Engineer: The surface this nanobody covers is a patch of helices and neighbouring loops on a VanZ-like domain-containing protein from Ignavibacteria.

Target: MQLNLSLTRLFNLLNKKPFLYVHLPLILYWSFLFIMTSIPVEKLPKFFSTQDKLEHLIAYFVLGILLKMSFTFQRKYTFAKTNSLMLSLIVIYFYAFLDEIHQLFIPGRYCDFFDWIFDIIGGTAGVFLIYYLLRMKQVDKILH

Starting nanobody: EVQLVESGGGLVQAGGSLRLSCVASGISLSSPYLAWYRQPPGNERDWVATIAGSDTDYADSVKGRFTVSRDNAKNTLYLQMNSLEPEDTATYYCWDAADEIWGQGTLVTVSS

In silico complex, binder last:
Amino acid sequence: MQLNLSLTRLFNLLNKKPFLYVHLPLILYWSFLFIMTSIPVEKLPKFFSTQDKLEHLIAYFVLGILLKMSFTFQRKYTFAKTNSLMLSLIVIYFYAFLDEIHQLFIPGRYCDFFDWIFDIIGGTAGVFLIYYLLRMKQVDKILH
Amino acid sequence: EVQLVESGGGLVQAGGSLRLSCVASGISLSSPYLAWYRQPPGNERDWVATIAGSDTDYADSVKGRFTVSRDNAKNTLYLQMNSLEPEDTATYYCWDAADEIWGQGTLVTVSS
């Protein structure tokens, strides 16, 4: 399949420059999420102020992808590399919990159990997407 | 049970060559991403080489001297090390991204 070939090229690129292609995007994205949830609702652009369950799901899906990739492709900490699935899930679940608590201190926002549910569903889906993509068998013989 | 076992390490004089092998059981080395790392004595584990499909990449310090390859029929990842230098002294590990596992390591010592 052409998908498996494209994934192979992607993962090799991520490993060559993990800071530029994985860690920096994660830092910027995670900082962006924190900043957006720290802004009072009346100061947000209309699109972001709805606190839509779908927005929670998609936001944490992207975060889960970046986090799993970050643990997988970082070169320094072998424990994190060995346990990247478990650590990604732990960090996602804990941060989603802290994020809901954080919103109690922001004007126009409040803690919502269903927001937390959608956060962990989205985050878990993102983490497992990368987990399964890494397990896909290569089809490089199809190319020659 | 999934296991990676490195072999082929030993003592070699500077300028010499060694070929390291990493044999896998319980998994297929045709997974999308395999790598060699090394840990010099008293230092952190450093990336050496990556193979993904037929695409290879190398750390600048070993480029031109080391060659990574694999034999899917033998379920084996290789690292051919030529023109060895004392700075190449380290324990060498293979790593499989899909199963998130490391081998036990094989020691390479390069004497001057």

Numbering is sequential along each chain, without an antibody scheme. What holds the two together?

Analyst: The structures and binding effects, however believable, are computed rather than measured. The binder's CDR1 and CDR2 meet target N12, N15, K16, F73 and Q138, while CDR3 forms salt bridges with target K68 and R135. Framework residues cover the target from R75 to T82.

Engineer: True or false: the binder's Y33R variant is predicted to bind less tightly than the starting design.

Analyst: True. In CDR1, Y33 hydrogen-bonds to target N15 and rests against N15 and F73. With arginine, no reliable pose emerges. A positive charge may suit this partly aromatic spot poorly.

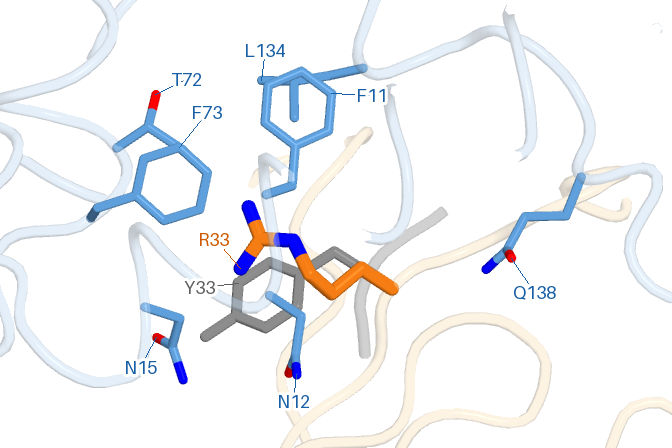
Y33R laid onto the earlier pose near target N15 and F73, with the old side chain gray, the new one orange and target residues blue. Each close-up shows one of several predicted models, with close polar atoms joined by dashes; only those that persist from model to model count as bonds in the text.

Engineer: Is P32A/Y33R/A97G harmful or helpful?

Analyst: Harmful, the prediction says. Binder P32 lies against target Q138, and A97 in CDR3 grazes L134, but this candidate cannot be placed with confidence. Y33R already hurts alone, so the other substitutions remain unjudged.

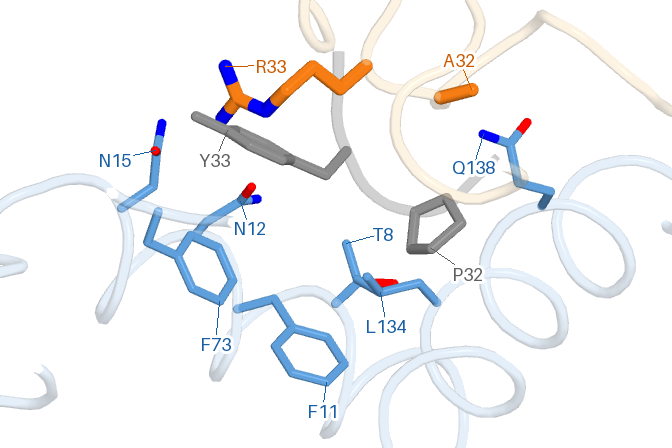
Y33R and P32A, with target residues including N15, F73 and Q138.

Engineer: What is your best estimate for Y33N/D55S/D57S: does it strengthen, weaken or preserve binding?

Analyst: Preserves it, by this estimate. Binder N33 only brushes target F11 and N15. In CDR2, S55 stays peripheral, like the aspartate, and position 57 trades target K16 for N12. Losses and gains could be cancelling. The starting design remains the incumbent.

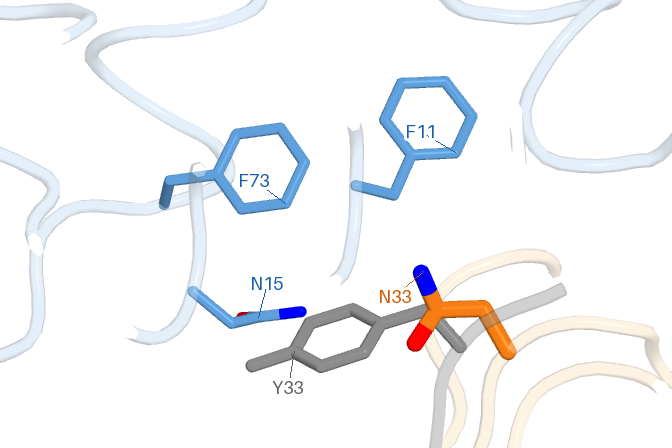
Y33N beside target F11, N15 and F73.

Engineer: What's P32L/T50G/D57W likely to do to binding?

Analyst: Likely nothing. Binder L32 loosens its contact with target Q138, and G50 lacks threonine's hydrogen bond to N15. However, W57 settles against target R9 and N12, and binder D46 gains a salt bridge with R75. Binder Y33 leaves target F73 and bonds to N12. The rearrangement brings no net gain and is not kept.

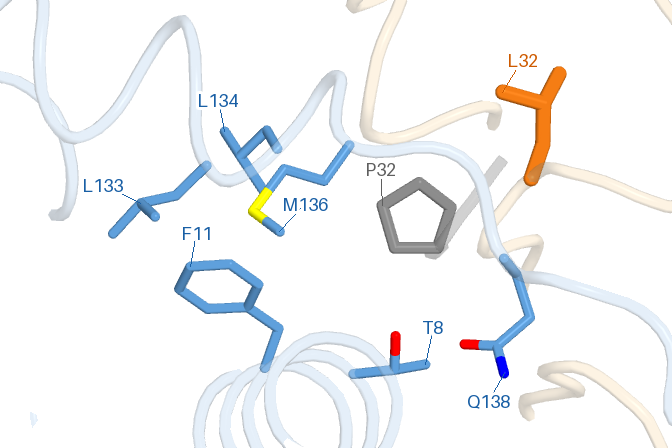
P32L among target residues including F11, L134 and Q138.

Engineer: True or false: Y33F is predicted to bind less tightly than the incumbent.

Analyst: False; predicted binding is roughly equal. The ring still meets target N15 and F73, though the hydrogen bond goes and binder W95 loses contact with target T72. The hydroxyl seems dispensable here, but the incumbent keeps its tyrosine.

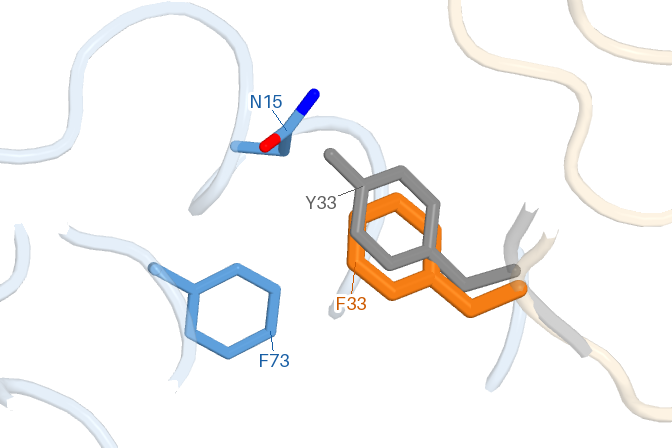
Y33F beside target N15 and F73.

Engineer: Does D55S harm or help?

Analyst: It helps greatly in the prediction, and becomes the incumbent. Binder D55 hardly reaches target N12, whereas S55 hydrogen-bonds to N12 and N15 through its backbone and to N15 through its side chain. A small, neutral residue probably lets CDR2 approach those amides.

The pose shifts too: binder P32 gains target F11, and Y33 gains T72 and a hydrogen bond to K81, while some framework and CDR3 contacts go. D55S brings no net benefit alongside Y33N/D57S, so context evidently matters.

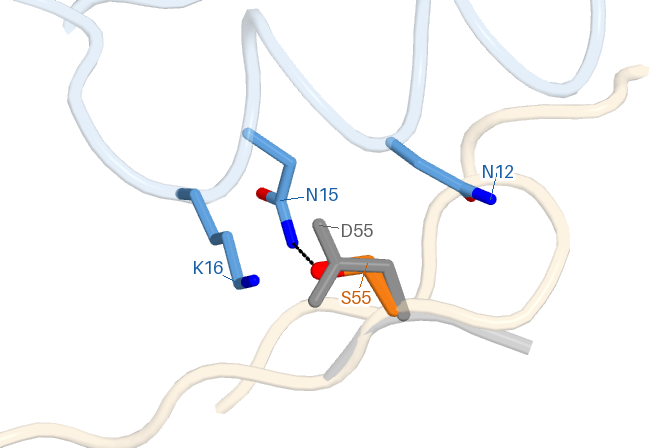
D55S near target N12, N15 and K16, with the old binder laid onto the new pose.

Engineer: By your estimate, does Y33K strengthen, weaken or preserve binding?

Analyst: Weakens it severely, by this estimate. The incumbent's Y33 sits against target T72 and F73 and bonds to K81; lysine leaves no dependable pose. Since arginine also loses, while phenylalanine and the asparagine-containing candidate hold level, positive charge is the likely trouble, perhaps because K81 is close.

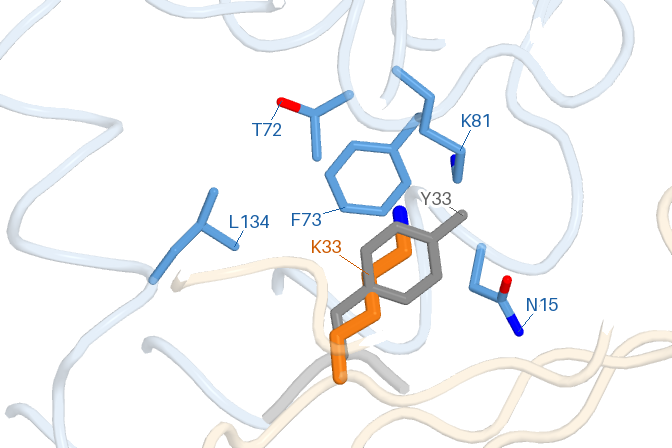
Y33K laid onto the earlier pose near target T72, F73 and K81.

Engineer: What is L29H/G53A/E100S likely to do?

Analyst: Likely enhance binding, and it takes over as incumbent. In CDR1, H29 reaches target R135, where leucine has no consistent partner. The backbone of A53 bonds to target N12, and binder Y33 exchanges its bond to K81 for packing on N15. Meanwhile S100 gives up glutamate's salt bridge to target K68 and hydrogen bonds to S84 and L85. Those are evidently expendable in this combination, though no single substitution can take the credit.

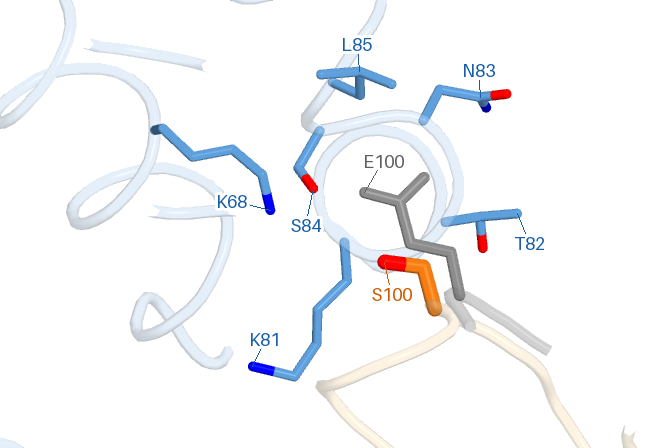
E100S with target residues including K68, S84 and L85.

Engineer: True or false: D99Y is predicted to bind less tightly than the incumbent.

Analyst: False; it is predicted to bind more tightly, and is carried forward. This CDR3 position swaps a salt bridge with target R135 for packing against it. Binder H29 also gains a hydrogen bond to the R135 backbone and contact with K137. An aromatic face suits arginine's flat, charged end, and may offer more than an ion pair competing with water.

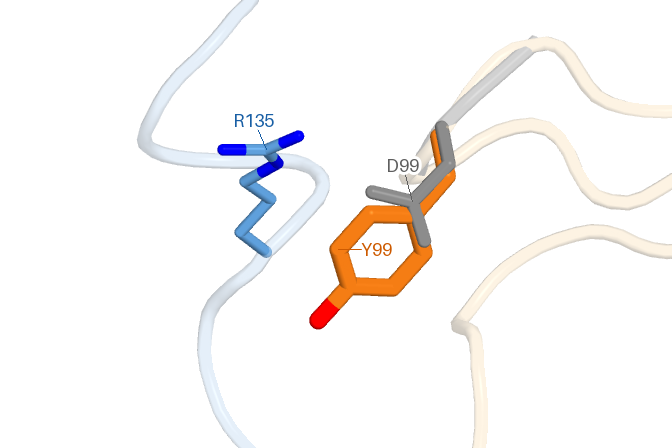
D99Y beside target R135.

Engineer: Is P32Q/D57G/S100Y harmful or helpful?

Analyst: Very harmful, as modelled, with no trustworthy pose. In the incumbent, P32 nestles against target F11, L134 and Q138, D57 forms a salt bridge with R75, and S100 skims K81, T82 and S84. Losing proline's nonpolar ring, removing the charge or crowding position 100 could each contribute.

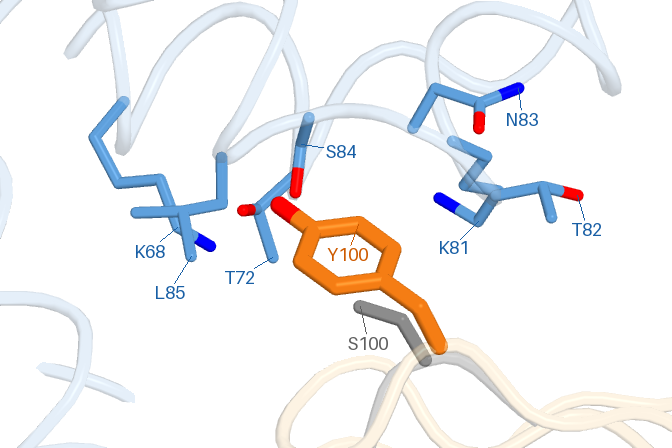
S100Y laid onto the earlier pose near target K81, T82 and S84.

Engineer: Would you estimate that A98S strengthens, weakens or preserves binding?

Analyst: Preserves it, by this estimate. Binder S98 retains alanine's packing and backbone hydrogen bond with target R135, and adds a bond to the L134 backbone. That may merely repay the cost of stripping water from the hydroxyl. Alanine stays.

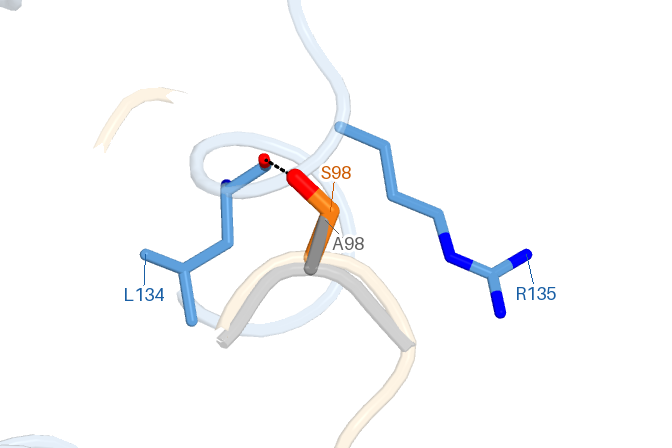
A98S beside target L134 and R135.

Engineer: What's the likely effect of I51L/A52T/Y99L?

Analyst: It likely diminishes binding. Binder position 51 remains marginal. T52 adds contact with target F11 and a hydrogen bond to N12, but binder A53 loses its own bond to N12. L99 scarcely reaches target R135, and binder H29 loses its R135 backbone bond and K137 contact. Despite gains at binder Y33, the weaker hold around R135 is a plausible cause, though nothing isolates it.

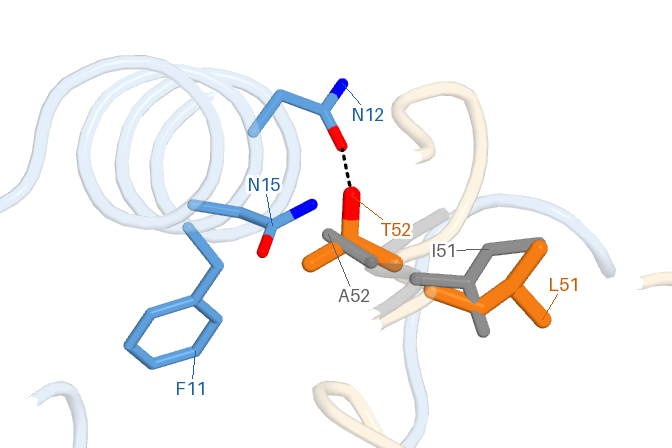
A52T and I51L near target F11, N12 and N15.

Engineer: True or false: A98I is predicted to bind less tightly than the incumbent.

Analyst: True. Isoleucine keeps the bond to target R135 and adds packing on L134, but CDR1 rearranges. Binder H29 loses target K137, and P32 trades L134 and Q138 for V139, while S30 gains bonds to D140 and H144. Since serine is tolerated, the branched bulk probably displaces CDR1 from a better fit.

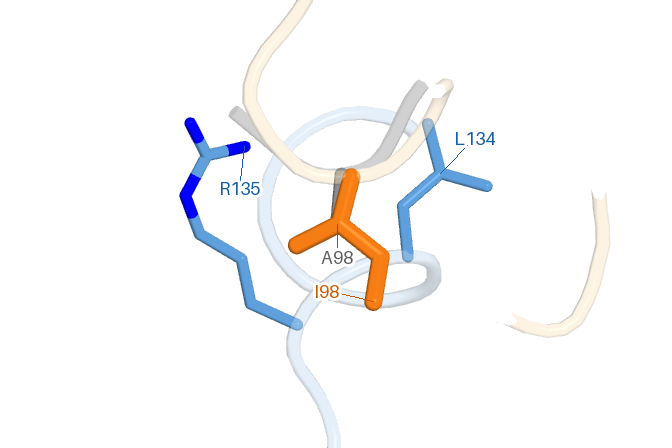
A98I beside target L134 and R135.

Engineer: Is A52S harmful or helpful?

Analyst: Neither, going by the prediction. Like alanine, binder S52 lies against target N12 and N15. It gains a hydrogen bond to N12 as binder S55 loses one, which looks like an even exchange. The incumbent stands.

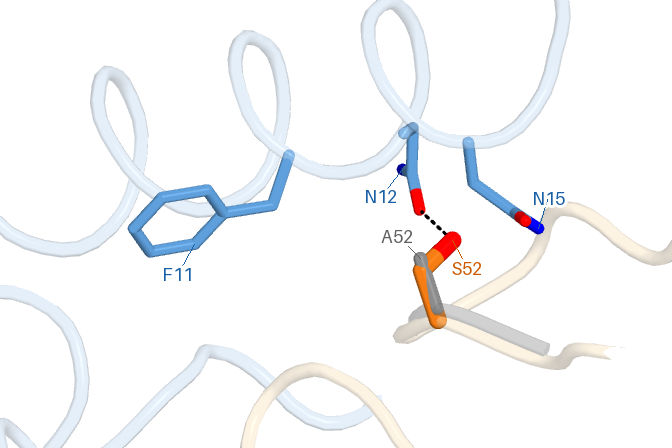
A52S near target F11, N12 and N15.

Engineer: What is your best estimate for S54E/D57L/Y99N: stronger, weaker or unchanged binding?

Analyst: Much weaker, by this estimate, and no convincing pose is found. The substitutions remove binder S54's hydroxyl at target N12, D57's charge at R75 and Y99's ring at R135. Each held a contact, so the blame cannot be apportioned.

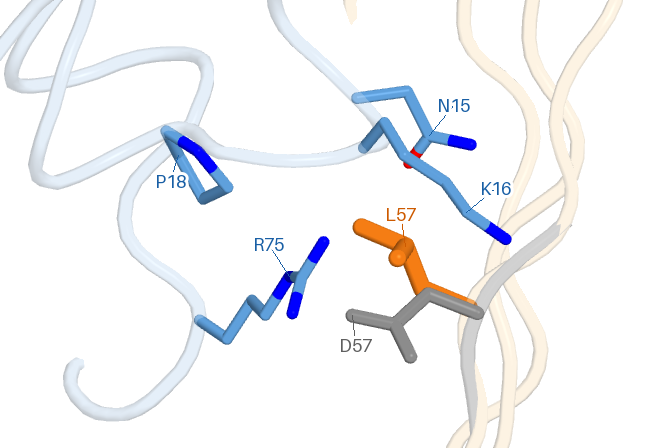
D57L laid onto the earlier pose near target N15, K16 and R75.

Engineer: Which design comes out best overall?

Analyst: The one carrying L29H/G53A/D55S/D99Y/E100S. It is predicted to bind far better than the start, with a confidently modelled interface.

Final nanobody: EVQLVESGGGLVQAGGSLRLSCVASGISHSSPYLAWYRQPPGNERDWVATIAASSTDYADSVKGRFTVSRDNAKNTLYLQMNSLEPEDTATYYCWDAAYSIWGQGTLVTVSS

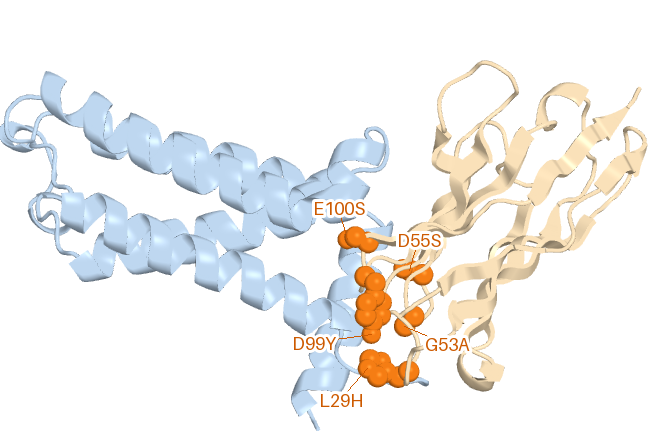
The final complex, target pale blue and binder pale orange, with side chains that differ from the start as orange spheres.

Engineer: So what does this target want from a binder?

Analyst: At target N12 and N15, the predictions favor small, neutral CDR2 residues at 52 to 55 that hydrogen-bond through backbone and hydroxyls, especially S55. At target R135, they favor tyrosine at binder 99 and alanine or serine at 98, with H29 alongside. Tyrosine or phenylalanine at binder 33 suits target F73. The binder's framework residues Y37, W47 and W102, with W95 in CDR3, cover the target from R75 to T82.

Binder P32 against target F11 and L134, and D57 against R75, look worth keeping, though both change only in combinations, and both are replaceable before the pose shifts. The predictions argue against positive charge at binder 33, branched bulk at 98, and assuming that an extra hydrogen bond or salt bridge means tighter binding.